Q: Which surface does this antibody Fv cover on its target, a fibronectin type-III domain of human neuronal cell adhesion molecule?

The target sequence is: QAVNPRISNLTAAAAETYANISWEYEGPEHVNFYVEYGVAGSKEEWRKEIVNGSRSFFGLKGLMPGTAYKVRVGAVGDSGFVSSEDVFETGPA

The starting heavy and light chains are: VH: EVQLVESGGGVVQPGGSLRLSCVASGFTLSDYDMNWVRQAPGKGLEWVAFVQRKGSKKYYAESVRGRFTISRDDSKNTVFLQMDSLRPEDTAIYYCAKAPSEKEKKASRFGMSHWGQGTLVTVSS VL: QSALTQPASVSGSPGQSITISCTGTSSFEDLGNFISWYRQHPGEAPKAIIFDVSNRASGISNRFSGSKFGNTASLTISGLQAEDEADYYCAALSEDNRTLFGGGTKVTVL

A: It covers a stretch of beta strands and adjoining loops, running from Tyr18 through Asn20 and Ser22 to Glu24, and alongside from Ser54 to Leu60. Binder residues are labelled heavy or light and numbered sequentially along each chain; unlabelled residues are the target's. All structures and binding outcomes here are predicted, and none is measured.

Q: What does light N33D, in CDR-L1, do to the starting design?

A: It gives a predicted loss. Light Asn33 lies against Tyr18 and hydrogen-bonds to Asn20 and the Leu60 backbone. With aspartate, no reliable pose emerges. Aspartate's side chain cannot donate a hydrogen bond as the amide does, which may be the difficulty.

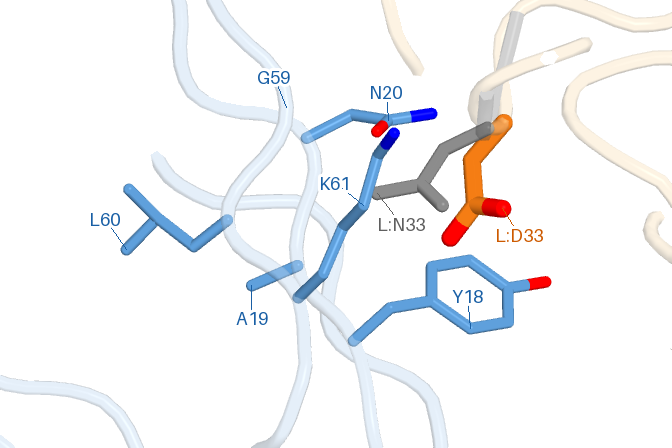
Light N33D, laid onto the earlier pose, is shown near Tyr18, Asn20 and Leu60, with the old side chain gray, the new one orange and target residues blue. Only one of the repeated predictions is pictured each time, with dashes for its possible hydrogen bonds; a bond that most other predictions lack is treated as absent in the text.

Q: What about heavy E102P, in CDR-H3?

A: Predicted binding is essentially unchanged. The glutamate only grazes Thr11 and Ser22, and proline grazes Thr11. Neighbouring contacts shift, with heavy Phe110 replacing heavy Arg109 against Phe57, but the starting sequence remains the working design.

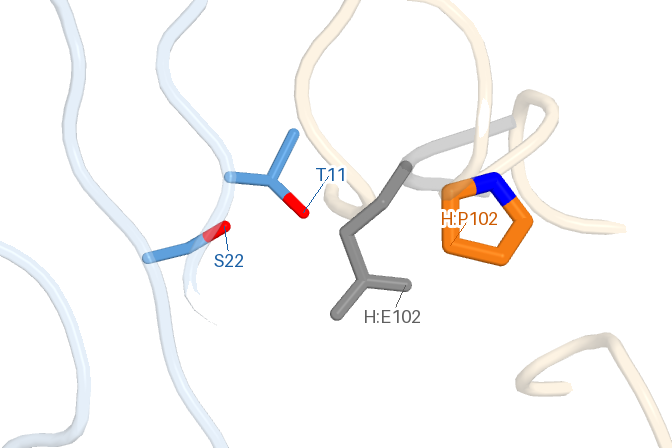
Heavy E102P is shown with Thr11 and Ser22.

Q: How does light F34Y, in CDR-L1, fare?

A: It is predicted to diminish binding. Light Phe34 nestles against Asn20, Phe57, Phe58 and Gly59, whereas the tyrosine variant has no dependable pose. This closely packed site may lack room or a partner for the added hydroxyl.

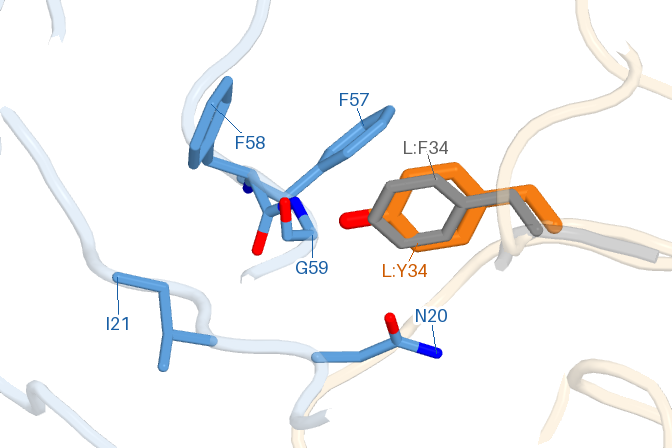
Light F34Y is shown with Asn20, Phe57, Phe58 and Gly59.

Q: What happens with heavy E102V and heavy A107V together in CDR-H3?

A: The pair brings a predicted gain and becomes the working design. The valines only skim Thr11 and Ala13, respectively, much like their predecessors. Heavy Arg109 leaves Trp23 and Phe57 to rest against Glu24. Beta-branched side chains might favor a useful loop shape, but the contacts give no clear explanation, and neither substitution can be credited alone.

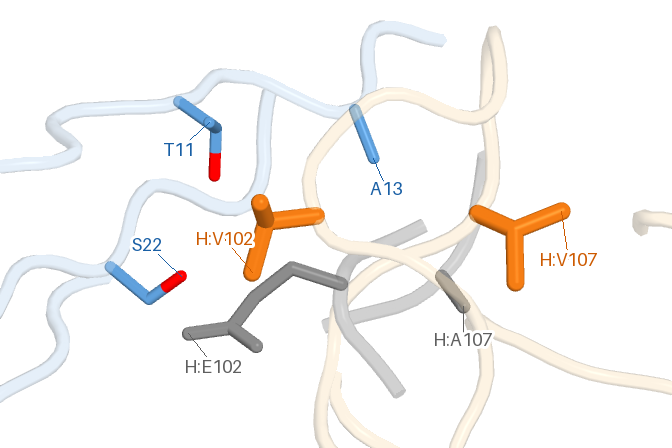
Heavy E102V and A107V are shown with Thr11, Ala13 and Ser22.

Q: And heavy D33Y, in CDR-H1?

A: This is predicted to boost binding, and it is carried forward. The aspartate sits close to Glu24, placing like charges together. Tyrosine both packs against Glu24 and hydrogen-bonds to it, so a likely repulsion becomes an attraction. Heavy Arg109 also forms hydrogen bonds with Thr11 and the Asn9 backbone.

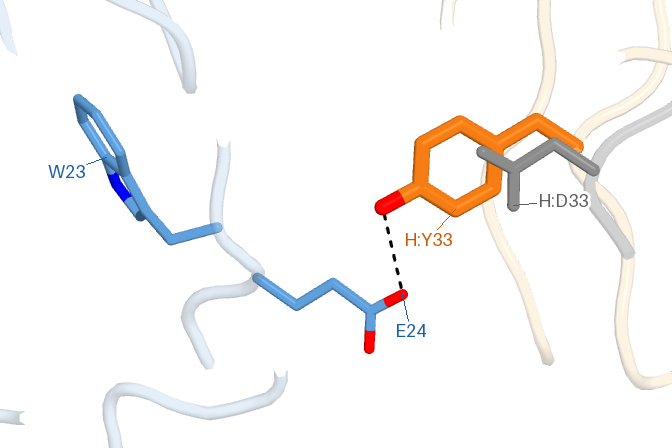
Heavy D33Y is shown with Trp23 and Glu24.

Q: What comes of heavy S56R, in CDR-H2?

A: The prediction stays about level, so serine stays. It has no consistent target contact here, while arginine reaches Glu26 and forms a salt bridge. Exposed ion pairs often contribute little because water competes for both charges, and this variant also loses the hydrogen bond from light Ser54 to Tyr18.

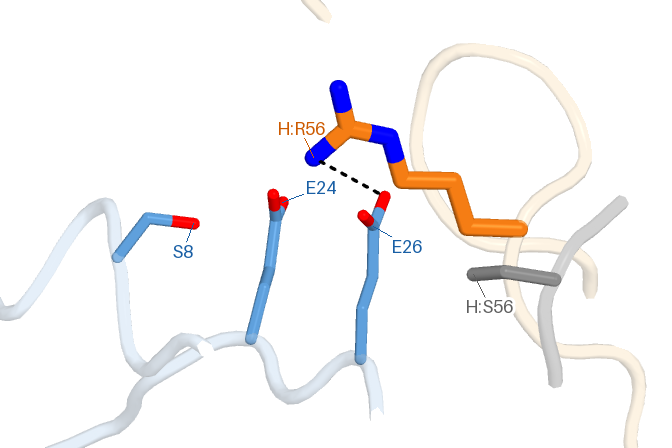
Heavy S56R is shown with Ser8, Glu24 and Glu26.

Q: Does heavy K106N, in CDR-H3, change anything?

A: There is no appreciable predicted change, and it is not kept. Lysine brushes Ala13, and asparagine brushes Ala13 and Ala14. The positive charge seems dispensable at this peripheral position.

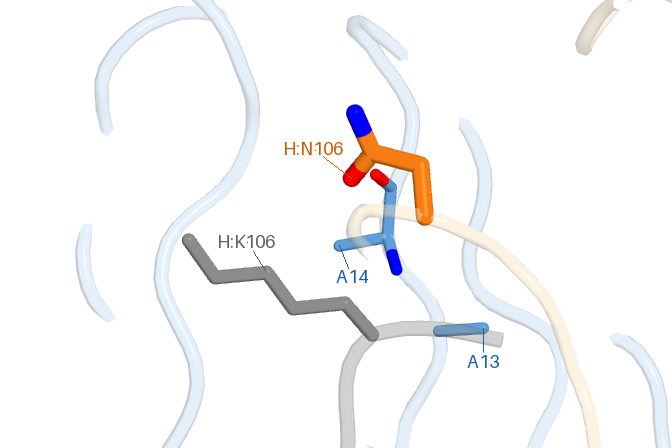
Heavy K106N is shown with Ala13 and Ala14.

Q: What is the result of heavy S108K, in the same loop?

A: The result is a predicted loss. Serine lightly touches Ala13 and Asn20, while lysine finds no stable partner. Next door, heavy Arg109 loses its hold on Asn9 and Thr11. Another positive charge in this already basic stretch may disturb the loop.

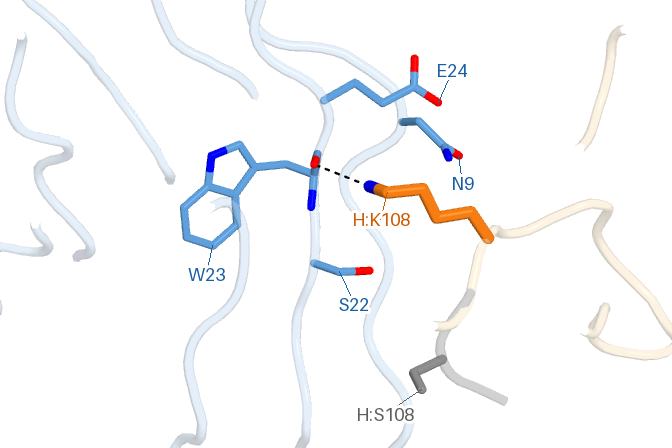
Heavy S108K is shown with Asn9, Ser22, Trp23 and Glu24, with the old binder laid onto the new pose.

Q: How about light F34L, in CDR-L1?

A: It is predicted to diminish binding sharply. Leucine still meets Asn20 and Phe57 but no longer reaches Phe58. The hydrogen bonds from light Asp52 to Asn20 and light Ser54 to Tyr18 also disappear. Given the tyrosine result, the site appears to need phenylalanine's flat, nonpolar ring, which may also position the neighbouring loop.

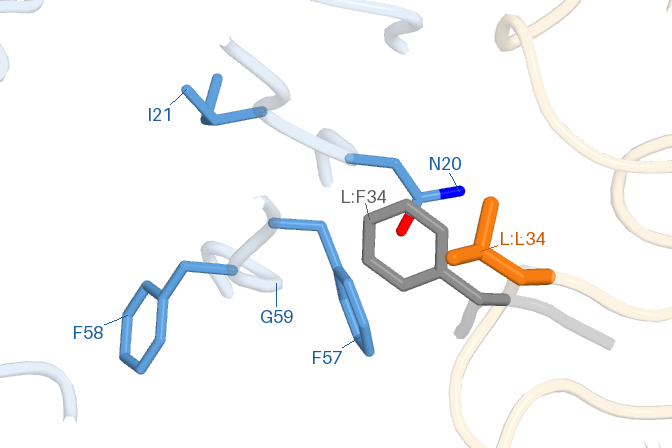
Light F34L is shown with Asn20, Phe57, Phe58 and Gly59.

Q: What does light D52E do in CDR-L2?

A: It causes a large predicted loss. Light Asp52 hydrogen-bonds to Asn20 and, through its own backbone, to Tyr18. Glutamate keeps the Asn20 bond but loses the other, and light Val53 and light Ser54 also let go of Tyr18. The charge is the same, so the extra methylene probably pushes the loop out of place.

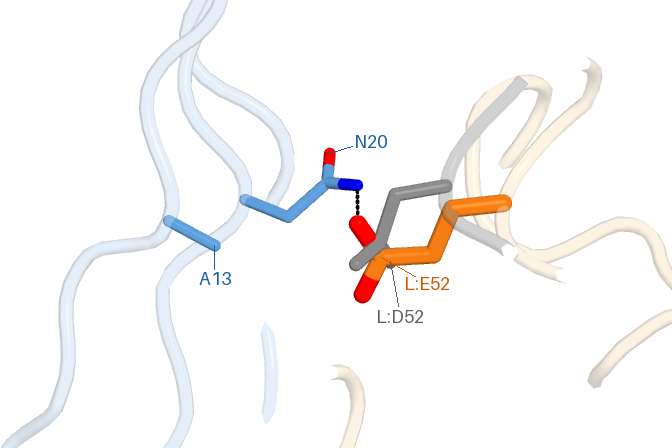
Light D52E is shown with Ala13 and Asn20.

Q: And heavy S108L, in CDR-H3?

A: Predicted binding holds roughly steady, and serine is retained. Leucine makes no lasting target contact. Heavy Arg109 loses Thr11 and Ser22 but keeps Asn9, while heavy Arg53 gains a hydrogen bond to Asn9. Bulk alone therefore seems unlikely to explain the lysine result.

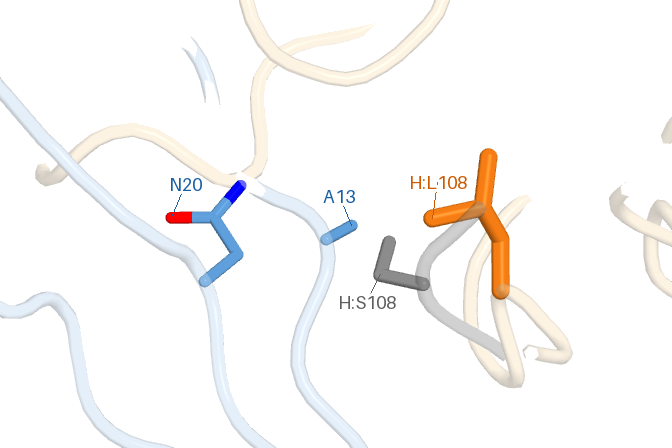
Heavy S108L is shown with Ala13 and Asn20.

Q: How does light D30E, in CDR-L1, compare?

A: It comes out about even in the predictions and is not adopted. In the working design, the aspartate only just reaches Lys61. The longer glutamate forms a salt bridge with it, but heavy Arg109 loses contact with Ser22, which may offset any benefit.

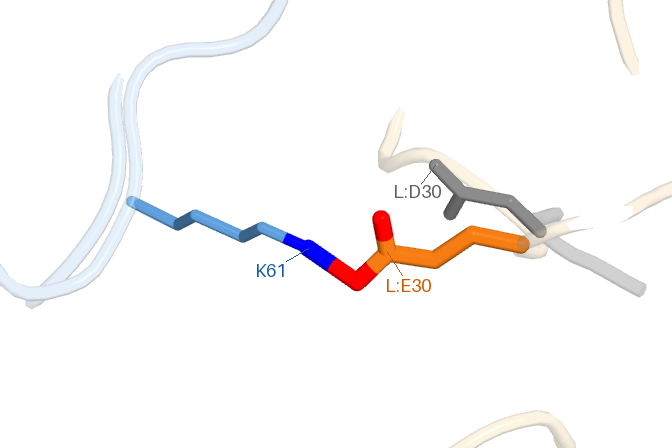
Light D30E is shown with Lys61.

Q: What follows from light D52I, in CDR-L2?

A: A steep predicted loss follows. The hydrogen bonds to Tyr18 and Asn20 both vanish, leaving only glancing contact with those residues and Ala13. Isoleucine has no polar side-chain group to offer the Asn20 amide.

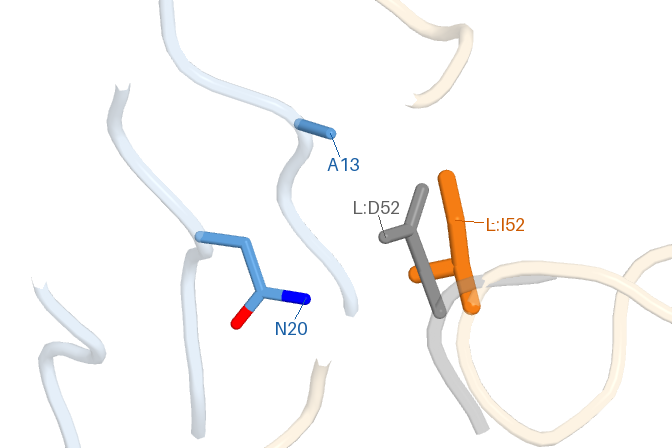
Light D52I is shown with Ala13 and Asn20.

Q: And light D52L?

A: Leucine is also predicted to diminish binding greatly. It loses the same hydrogen bonds and merely skims Ala13, Tyr18 and Asn20. Light Asn33 loses its backbone bond to Asn20, and light Phe34 parts from Phe58. Leucine resembles aspartate in outline, so this position seems to require both short reach and polar chemistry.

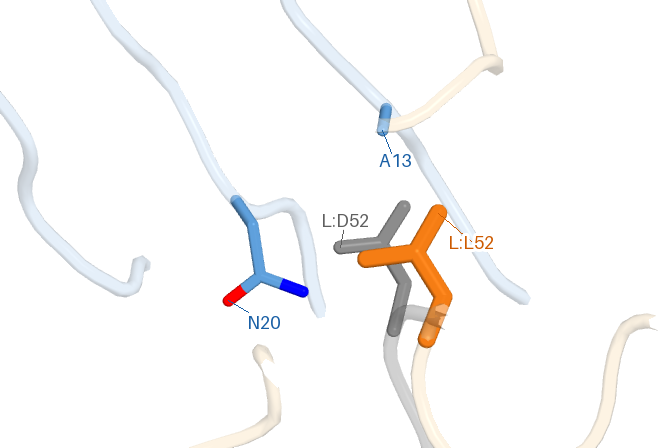
Light D52L is shown with Ala13 and Asn20.

Q: What effect does heavy V107I have in CDR-H3?

A: The predicted effect is negligible, so valine remains. Either side chain only brushes Ala13, suggesting that the added carbon finds nothing to fill. Light Glu95 stops packing against Arg55 at no evident cost.

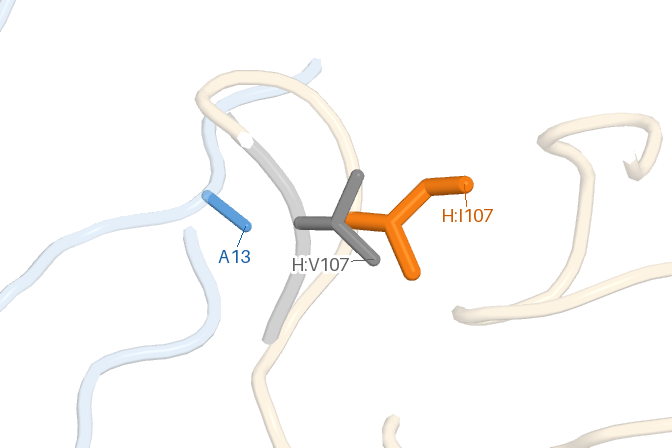
Heavy V107I is shown with Ala13.

Q: What about heavy K106H combined with light F34L?

A: Together they give a large predicted loss. Histidine, like lysine, hardly meets Ala13. Leucine again misses Phe58, and light Asp52 again loses its bond to Asn20. Since light F34L alone has a similar predicted effect, it is the likely cause, and histidine offers no rescue.

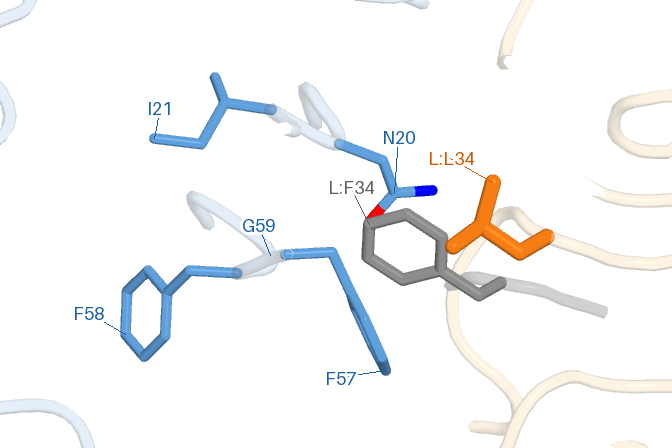
The light F34L substitution of this pair is shown with Asn20, Phe57, Phe58 and Gly59.

Q: How does heavy R53K, in CDR-H2, turn out?

A: It yields a predicted gain and joins the working design. Arginine forms a salt bridge with Glu24, whereas lysine only grazes Asn9 and Glu24. Heavy Lys57 gains a hydrogen bond to the Tyr25 backbone. The slimmer side chain may let the loop settle closer, though the contacts do not clearly explain why giving up a salt bridge helps.

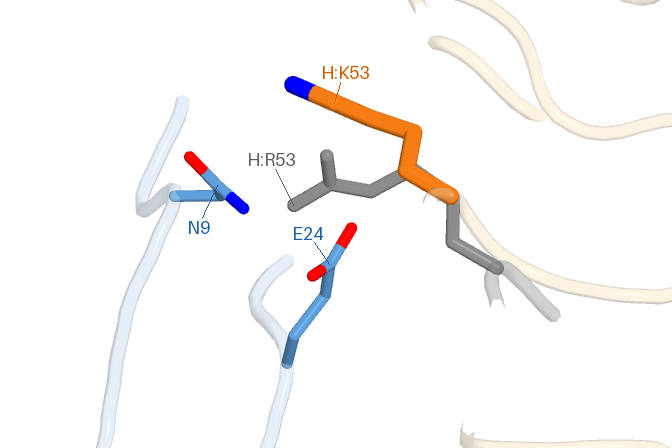
Heavy R53K is shown with Asn9 and Glu24.

Q: Which design is best overall?

A: The one carrying heavy D33Y, R53K, E102V and A107V, with the light chain unchanged. It is predicted to bind far better than the start, with moderate confidence in the modelled interface.

Its sequences are: VH: EVQLVESGGGVVQPGGSLRLSCVASGFTLSDYYMNWVRQAPGKGLEWVAFVQKKGSKKYYAESVRGRFTISRDDSKNTVFLQMDSLRPEDTAIYYCAKAPSVKEKKVSRFGMSHWGQGTLVTVSS VL: QSALTQPASVSGSPGQSITISCTGTSSFEDLGNFISWYRQHPGEAPKAIIFDVSNRASGISNRFSGSKFGNTASLTISGLQAEDEADYYCAALSEDNRTLFGGGTKVTVL

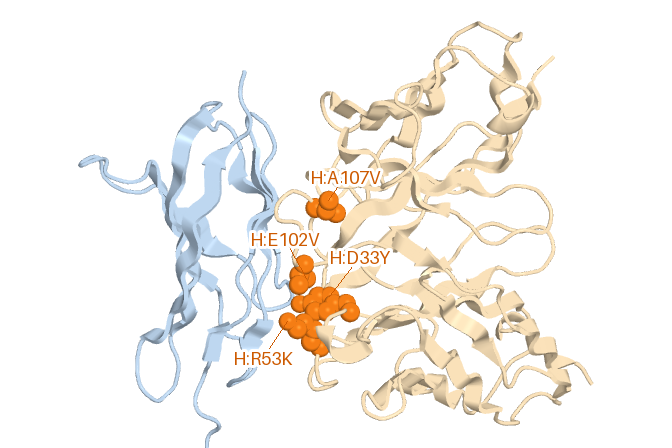
The final complex is shown with the target pale blue, the binder pale orange and the side chains that differ from the start as orange spheres.

Q: What does this target want from a binder?

A: The predictions favor a precise light-chain fit around Tyr18, Asn20, Phe57 and Phe58. That means an amide at light 33, phenylalanine's ring at light 34 and a short, hydrogen-bonding aspartate at light 52. Even conservative substitutions there are predicted to diminish binding.

Near Glu24, they favor tyrosine over an acid at heavy 33 and lysine over arginine at heavy 53. In the final model, heavy Arg109 pairs with Glu24 and contacts Asn9 and Ser22, heavy Phe110 covers Ser22 and Phe57, and CDR-L3 engages Ser54 through Phe57, although none of those binder positions is varied.

The valines at heavy 102 and 107 are favored as a pair, and heavy 106 tolerates asparagine. The predictions argue against lysine at heavy 108, and show no net reward for adding salt bridges to Glu26 or Lys61.